Q: The target is a bacterial acyl carrier protein, with this sequence: MEEKEIFEKLIAILKNYTKDPSLLEKATMNTHIIEDLKVNSARLVDVVIKCEDEFGITIEDDEADKIRTIGDAVELVKKKLG

The starting binder is an antibody Fv: VH: EVQLVQSGAEVKKPGESLKISCKGSGYIGFGILIAWVRQMPGKGLEWMGMIIPSLSFIRYSPSFQGQVTISADKSITTAYLQWSSLKASDTAMYYCARIEYSRVGVAIYWGQGTLVTVSS VL: DIVMTQTPLSSPVTLGQPASISCRSSQSLTYGNGETMLSWLQQRPGQPPRLLIYKLSNRASGVPDRFSGSGAGTDFTLKISRVEAEDVGVYYCMQYATNPRTFGGGTKVEIK

Here is the predicted structure of the unmutated complex.
């Protein structure tokens, strides 16, 4: 799965976990999930679960804890897909 | 069982500084935040702010921004609430809460509270 | 900030009878996936708060099934189907959909 496709799927997921989905229109690999997209920290576990389902992967808590930007998430998904 | 232990009650004068603590045990990482909640005598609960130690992320309620400092020391699993200059209106009970978001749901563990009394 | 308004201020209830507490938010608490980020807390006299309900209707661990949460849009309800003596205390709704998190003003439940 290409990096662009992973990015687009992540954007579609994140759209449901911010109260301001318009923030995603200018998102890049460097965009911070909490600070820039205002994804609520209370929703981060739900986002991880949705990503696991979407990509058919398993994400460990210590791996999730290192994610700050969309790019970080894209790289983790690429690594898991192998 | 997760248990949060707050520092003891404080009696202070206006203008004095104060740092109170909330010590827990166990993992501080993904899905975990520490919040501070004020309860003025005879009043309801007020969210003061929170820290997500794993992300170094702090967010204050606007009425507390610039009035207090929230911090944490992950190495000793302790969160702090700090005033540089106390006011009589800071007299209240202060609770810390460890909020855990996990695949099995949401859990909140509360400290016993720290009573802060500020009077001349 | 999202304003949370609770009614009634006080709810005296006969032991074994139902109680109903209302909470209204100034904005929607619902995310695009349909989940509503509303909690209910209980504070018994002289104790710290305790989580009862999260995500609108999910009971926290150890909470009896006589407690139920419901709602739609900006209107939310906590129900206690049969009030017991241990249910005396103040109940707060709390939104955690946006920062800062905010509480309702509280509803005191007492036995008459």
């Amino acid at each position: 799965m290409e990096e662009k496709e992973i990015f687009e799927k992540l954007i579609a997921i994140l759209k449901n976990y911010t109260k301001d989905p318009s923030l995603l229109e200018k998102a890049t690999m460097n965009t911070h999930i909490i600070e820039d997209l205002k994804v609520n920290s209370a929703r981060l576990v739900d986002v991880v679960i949705k990503c696991e389902d979407e990509f058919g992967i398993t994400i460990e808590d210590d791996e999730a804890d290192k994610i700050r930007t969309i790019g970080d998430a894209v790289e983790l998904v690429k690594k898991k897909l192998g | 069982e997760v248990q949060l232990v707050q520092s003891g009650a404080e009696v202070k004068k206006p203008g004095e500084s104060l740092k109170i603590s909330c010590k827990g045990s166990g993992y501080i990482g993904f899905g975990i935040l520490i919040a501070w909640v004020r309860q003025m005598p005879g009043k309801g609960l007020e969210w003061m702010g929170m820290i997500i130690p794993s992300l170094s992320f702090i967010r204050y309620s606007p009425s507390f921004q610039g009035q207090v400092t929230i911090s944490a020391d992950k190495s000793i699993t302790t969160a702090y609430l700090q005033w540089s200059s106390l006011k009589a209106s800071d007299t209240a009970m202060y609770y810390c809460a460890r909020i855990e978001y996990s695949r099995v749901g949401v859990a909140i563990y509360w400290g016993q509270g720290t009573l802060v009394t500020v009077s001349s | 900030d999202i304003v949370m308004t609770q009614t009634p201020l006080s709810s005296p209830v006969t032991l074994g009878q139902p109680a109903s507490i209302s909470c209204r938010s100034s904005q929607s608490l619902t995310y695009g996936n349909g989940e509503t980020m509303l909690s209910w807390l209980q504070q018994r006299p002289g104790q710290p708060p305790r989580l009862l309900i999260y995500k609108l209707s999910n009971r926290a661990s150890g909470v009896p099934d006589r407690f139920s949460g419901s709602g739609a849009g900006t209107d939310f309800t906590l129900k206690i189907s049969r009030v017991e003596a241990e249910d005396v205390g103040v109940y707060y709704c709390m939104q955690y959909a946006t920062n800062p998190r905010t509480f309702g003003g509280g509803t005191k439940v007492e036995i008459k």

How does it sit on the target?

A: Every structure and binding outcome here is a computational prediction, not an assay result. H: and L: mark the binder's heavy and light chains, each numbered sequentially, and target residues have no prefix.

In CDR-H1, H:F30 lies on a hydrophobic helical patch formed by L44, V45, V48 and A64, beside the acidic D61 and D65. CDR-H2 reaches I34, E35, D65 and R68. In CDR-H3, H:Y101 rests on A42 and H:R103 forms a salt bridge with E52. The light chain meets Y17 through K19, along with N40, A42, R43 and D46.

Q: Should H:G31->W/L:E35->K bind worse than this parent sequence?

A: Yes, it is predicted to bind worse. H:G31 in CDR-H1 only grazes V45, while tryptophan leans on L44. In CDR-L1, lysine stays against R43 but replaces a salt bridge with a like-charge pairing, and L:T30 loses its backbone hydrogen bond to K19. The charge reversal is a plausible cause, but the substitutions are not tested separately.

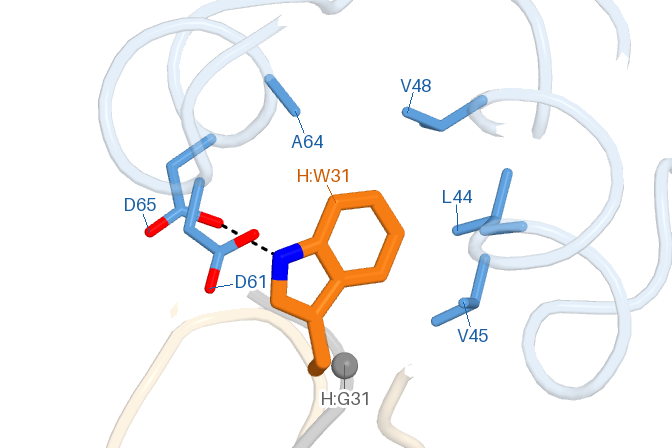
H:G31->W is shown near L44, V45 and V48, with the old side chain gray, the new one orange and target residues blue. These views use one predicted model apiece and draw its polar contacts as dashes; only those that persist from model to model count as bonds in the text.

Q: What's the likely effect of H:Y101->I/L:S28->T?

A: A large predicted loss in binding. Isoleucine contacts V45 where tyrosine rested on A42. In CDR-L1, threonine makes no lasting contact, and the backbone hydrogen bonds from L:S28 and L:T30 to K19 both disappear. H:F30 also stops packing against D65, so the cost may be spread over both chains.

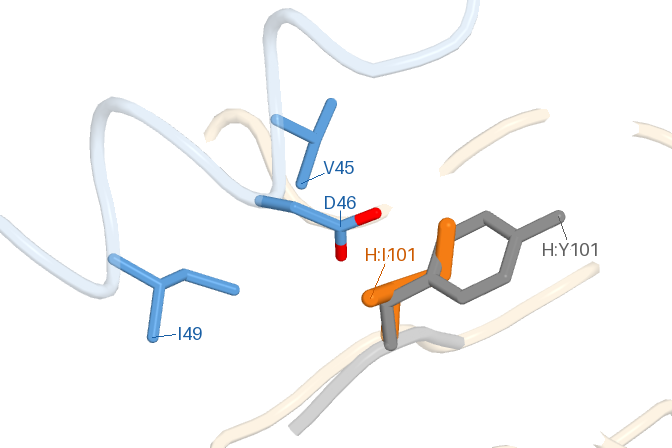
H:Y101->I is shown near V45, D46 and I49, with the old binder laid onto the new pose.

Q: How does H:G31->F/L:A97->H compare with the parent sequence?

A: Its predicted affinity falls short. Histidine keeps the backbone hydrogen bond from CDR-L3 to N40. Unlike glycine, the new phenylalanine covers L44, V45, V48, D61 and A64, but H:F30 gives up V45, V48 and D61. The neighboring rings may compete for one patch, though histidine could also contribute.

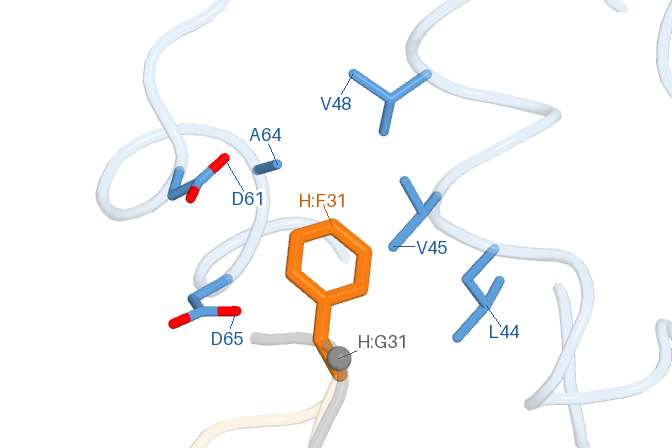
H:G31->F is shown with L44, V45, V48, D61 and A64.

Q: Would dropping L:Y96->H mean missing a better binder?

A: No, predicted binding declines sharply. This CDR-L3 tyrosine lies against A42 and makes a backbone hydrogen bond to N40. The histidine variant has no reliable modelled placement, so its contacts cannot be compared. The smaller, more polar ring may support this region less well.

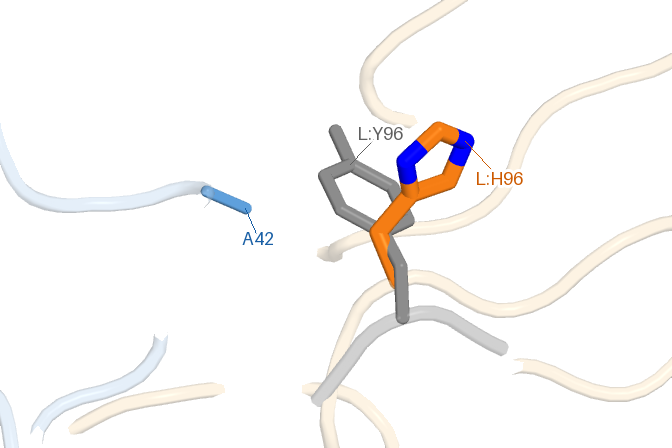
L:Y96->H is shown beside A42.

Q: What happens to binding with H:L33->Q?

A: It is predicted to go up, and this variant becomes the parent sequence. The CDR-H1 leucine only brushes S41, whereas glutamine hydrogen-bonds to its backbone. L:R101 also gains hydrogen bonds to N40 and S41, and H:R59 gains a salt bridge to target E35. An amide seems to suit this polar loop better than a hydrocarbon does.

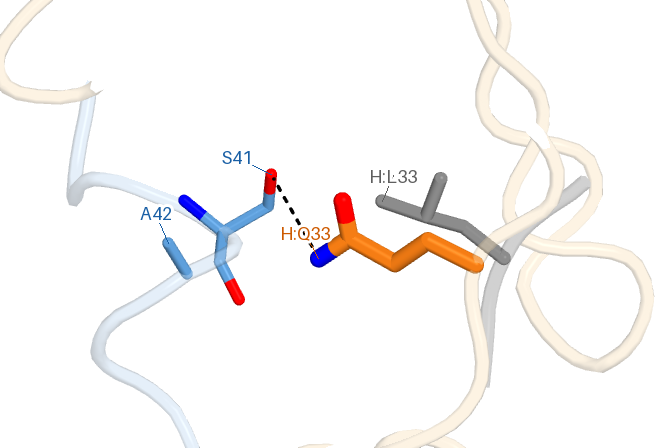
H:L33->Q is shown with S41 and A42.

Q: Does L:Y31->N hurt or help?

A: It hurts predicted binding. The CDR-L1 tyrosine spans Y17, T18 and K19 and hydrogen-bonds to N40. Asparagine merely skims N16, Y17, K19 and R43, and the H:R59 salt bridge goes too. It apparently gives up the ring's contacts without supplying a firm replacement.

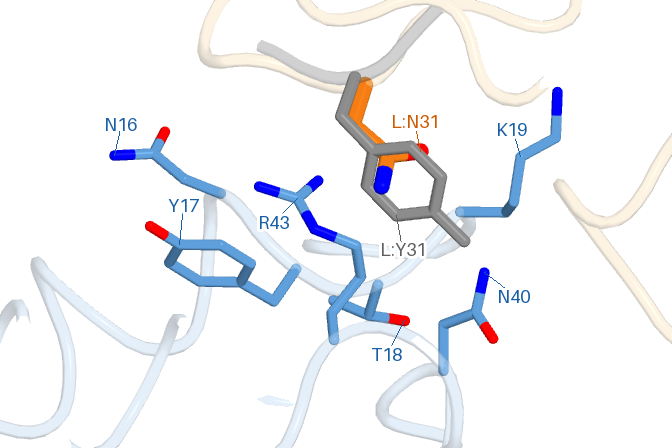
L:Y31->N is shown with N16 through K19, N40 and R43.

Q: Should L:R101->L bind worse than the parent sequence?

A: Yes, weaker binding is expected. Leucine cannot make this CDR-L3 arginine's hydrogen bonds to N40 and S41, and it finds no stable contact instead. H:F57 and H:R59 also let go of target E35. These losses seem to outweigh a new backbone hydrogen bond from H:G29 to D65.

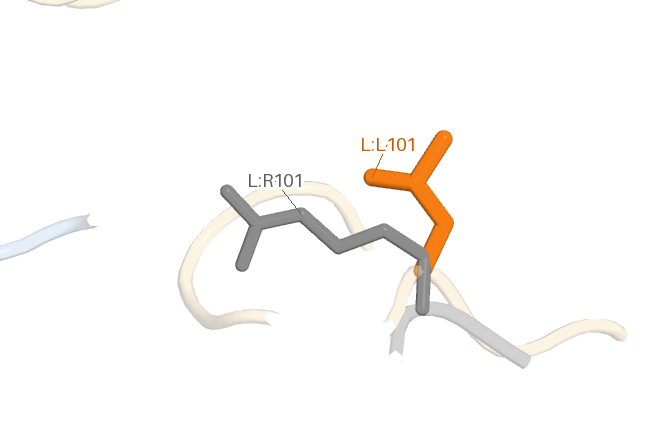
L:R101->L is shown with the old binder laid onto the new pose and no target residue close enough to draw.

Q: What's the likely effect of L:E35->W?

A: A predicted loss in binding. Tryptophan lies against Y17, R43 and D46 and removes a negative charge near D46, but the salt bridge to R43 is lost, as is the one made by H:R59. Together with the first round, this suggests that R43 favors an acidic partner.

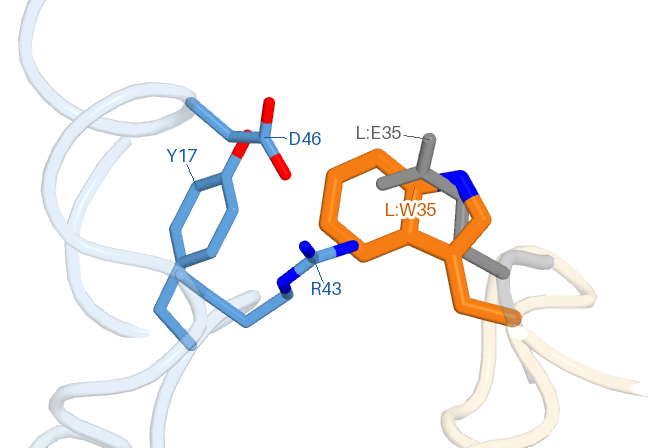
L:E35->W is shown with Y17, R43 and D46.

Q: How does H:Y101->I alone compare with the parent sequence?

A: It falls short in predicted affinity. Both side chains touch A42 and V45 in this background, and the only contact lost is between H:F57 and target E35. The flat ring may fit better than a branched chain, but the contacts do not clearly explain the result.

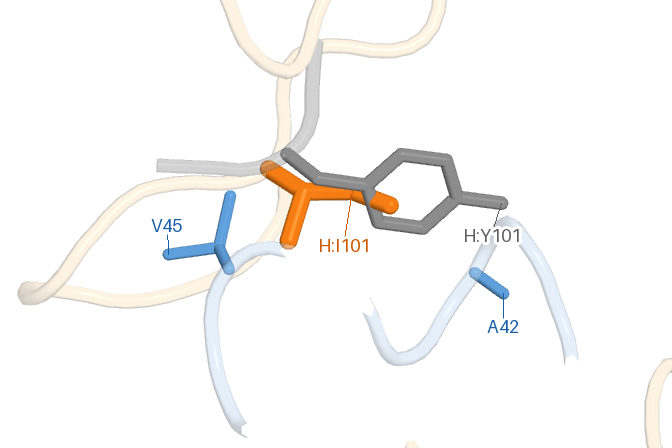
H:Y101->I is shown with A42 and V45.

Q: Would dropping H:S102->T/L:Y31->D mean missing a better binder?

A: Yes, it is predicted to bind better and becomes the parent sequence. Threonine in CDR-H3 only grazes V45, as serine did. Aspartate trades tyrosine's contacts for a salt bridge with R43, while L:E35 loses its own bridge to that residue. Nearby, L:G32 gains a backbone-to-backbone hydrogen bond with N16, and L:N33 touches and hydrogen-bonds to Y17. The L:T30 bond to K19 and the H:R59 salt bridge are lost.

The new CDR-L1 contacts may explain the gain, with aspartate supplying a charge that asparagine lacked, but neither substitution is tested alone.

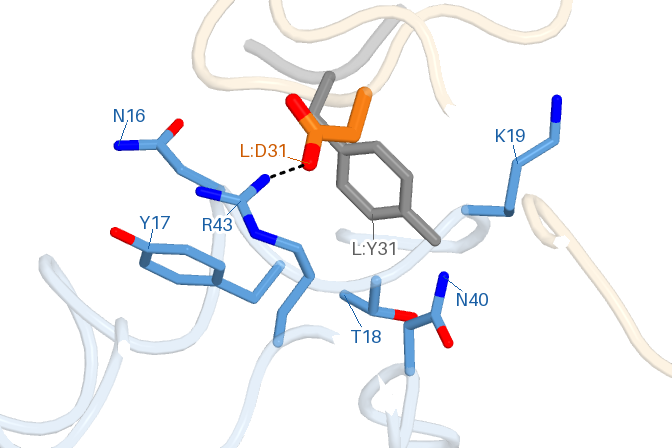
L:Y31->D is shown with N16 through K19, N40 and R43.

Q: What happens to binding with H:F57->Y?

A: It is expected to stay about the same, so the parent sequence stands. Either ring at this CDR-H2 position rests on I34. Tyrosine loses the contact with target E35, apparently at little cost.

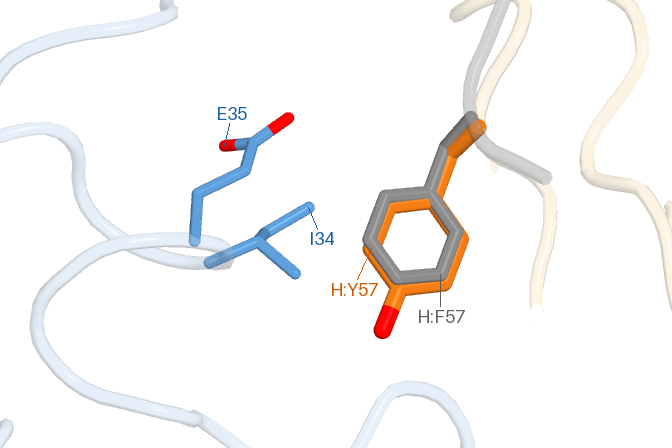
H:F57->Y is shown with target I34 and E35.

Q: Does L:K55->N hurt or help?

A: Neither, by prediction, and lysine stays. In CDR-L2, it forms a salt bridge with D46 but also presses against the positive R43. Asparagine holds on to neither, so the lost attraction and the relieved repulsion may roughly cancel.

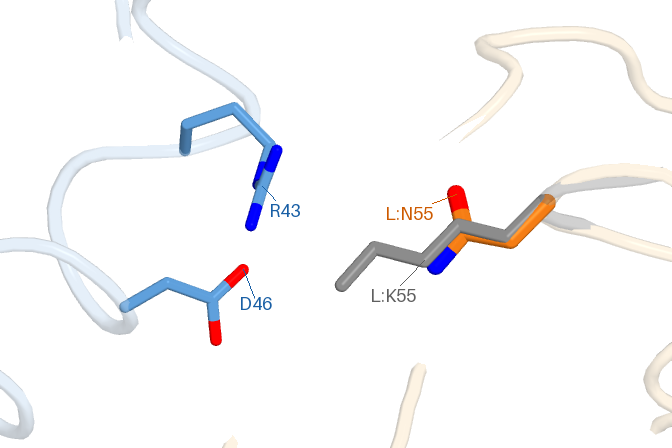
L:K55->N is shown with R43 and D46.

Q: Should H:L55->Y bind worse than the parent sequence?

A: No, it is predicted to bind about as well, and it is not carried forward. Tyrosine keeps this CDR-H2 leucine's contacts with D65 and R68 and adds I34, while H:S54 gains a backbone hydrogen bond to R68. The contacts do not explain why these additions bring no clear benefit.

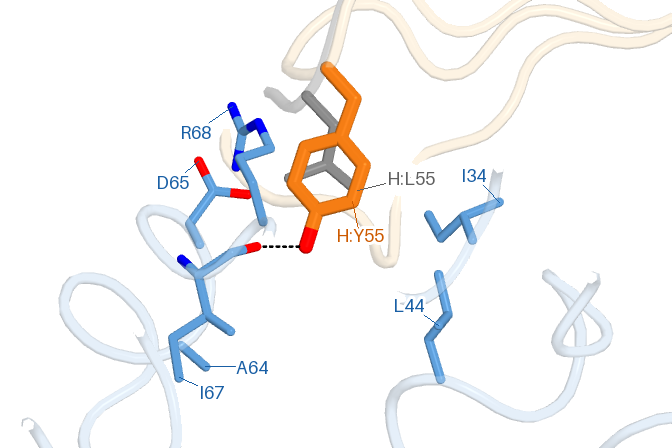
H:L55->Y is shown with target residues including I34, D65 and R68.

Q: What's the likely effect of H:F30->I/H:L55->S?

A: No real change is predicted, and the parent sequence stays. Isoleucine keeps L44, A64 and the backbone hydrogen bond to D65, but gives up V45 and V48. Serine keeps R68 and loses D65. Both positions seem to tolerate smaller side chains, at least in this combination.

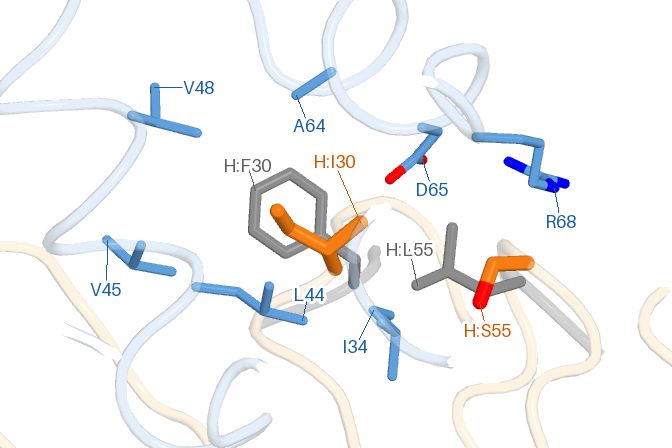
H:F30->I/H:L55->S is shown with L44, V45, V48, A64, D65 and R68.

Q: How does H:G29->F compare with the parent sequence?

A: It outperforms it in predicted affinity and takes its place. The CDR-H1 glycine hardly reaches D65, whereas phenylalanine settles against V45 and D61. H:Y27 also gains packing and a hydrogen bond with D61, although H:Q33 packs less against S41. Unlike the phenylalanine tried at H:G31, this ring appears to extend coverage of the patch without displacing H:F30.

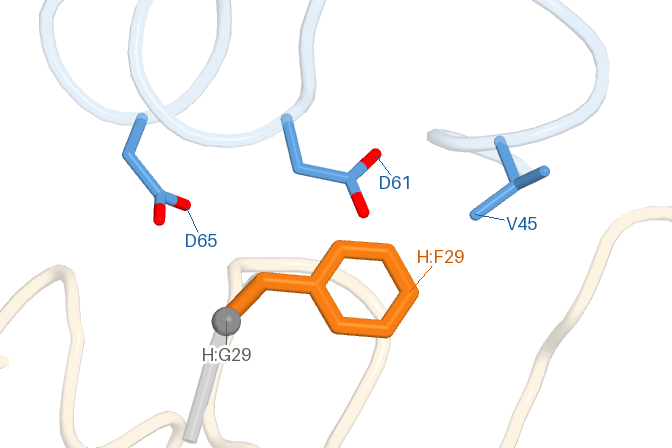
H:G29->F is shown with V45, D61 and D65.

Q: Would dropping L:M37->Y mean missing a better binder?

A: No, predicted binding declines. Like methionine, tyrosine at this CDR-L1 position lies against R43, and it adds a hydrogen bond to D46. However, L:E35 and L:K55 both lose contact with R43. The rigid ring may crowd a spot that flexible methionine shares more easily.

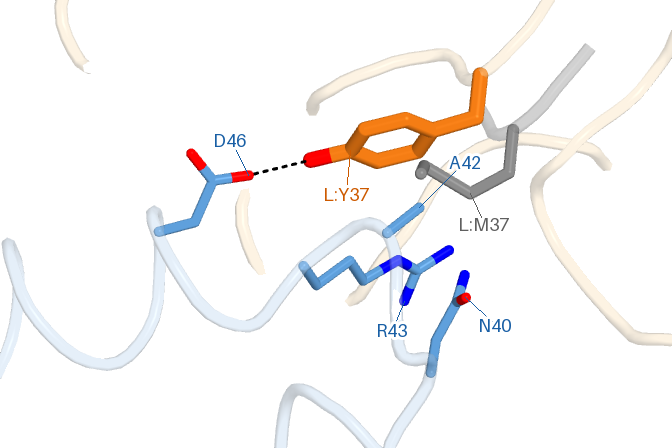
L:M37->Y is shown with N40, A42, R43 and D46.

Q: What happens to binding with H:F29->K/L:A97->Q?

A: It is predicted to go down. Lysine gives up the ring's contacts with V45 and D61 and only brushes D65, while H:Y27 loses its hold on D61. Glutamine keeps the backbone hydrogen bond to N40, and both it and L:T98 now touch K19. H:F30 also picks up D61, and H:R103 bonds to the I59 backbone. Lost aromatic packing plausibly outweighs these gains, though this round does not separate the substitutions.

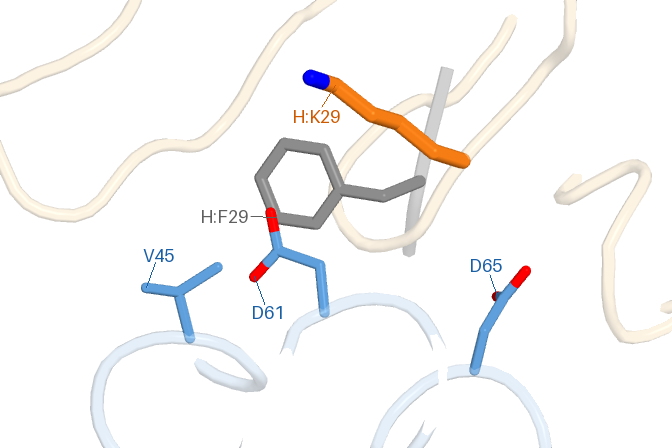
H:F29->K is shown with V45, D61 and D65.

Q: Which design is best overall?

A: The one carrying H:G29->F/H:L33->Q/H:S102->T/L:Y31->D. It is predicted to bind far better than the start, and its interface is modelled with confidence. Its sequence is: VH: EVQLVQSGAEVKKPGESLKISCKGSGYIFFGIQIAWVRQMPGKGLEWMGMIIPSLSFIRYSPSFQGQVTISADKSITTAYLQWSSLKASDTAMYYCARIEYTRVGVAIYWGQGTLVTVSS VL: DIVMTQTPLSSPVTLGQPASISCRSSQSLTDGNGETMLSWLQQRPGQPPRLLIYKLSNRASGVPDRFSGSGAGTDFTLKISRVEAEDVGVYYCMQYATNPRTFGGGTKVEIK

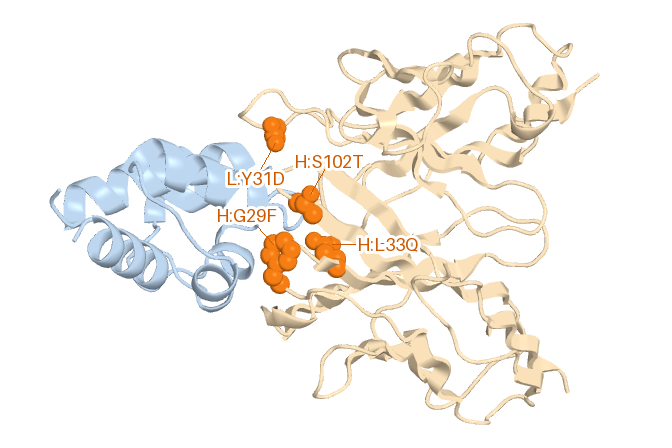
The whole final complex is shown with the target pale blue, the binder pale orange and side chains that differ from the start as orange spheres.

Q: What does this target want from a binder?

A: On the patch around L44, V45 and V48, the predictions favor hydrophobic cover from an aromatic H:F29 and a nonpolar H:F30, with H:Y27 bonding to D61 alongside. At the N40 and S41 loop, they favor hydrogen-bonding side chains, H:Q33 and L:R101, with the tyrosines H:Y101 and L:Y96 against A42. They also favor an acidic partner for R43, supplied by L:D31 in a design that also carries H:T102. H:R103 pairs with E52 in both the starting and final designs, but is never varied.

There is some latitude at H:F30, H:L55, H:F57 and L:K55. The predictions disfavor replacing either tyrosine at A42 with the smaller residues tried, putting leucine against the polar loop, and adding bulky rings at L:E35 or L:M37. Large aromatics at H:G31 also look unfavorable, though they appear only in paired substitutions. Added bulk seems most useful where it extends the interface and leaves neighboring contacts in place.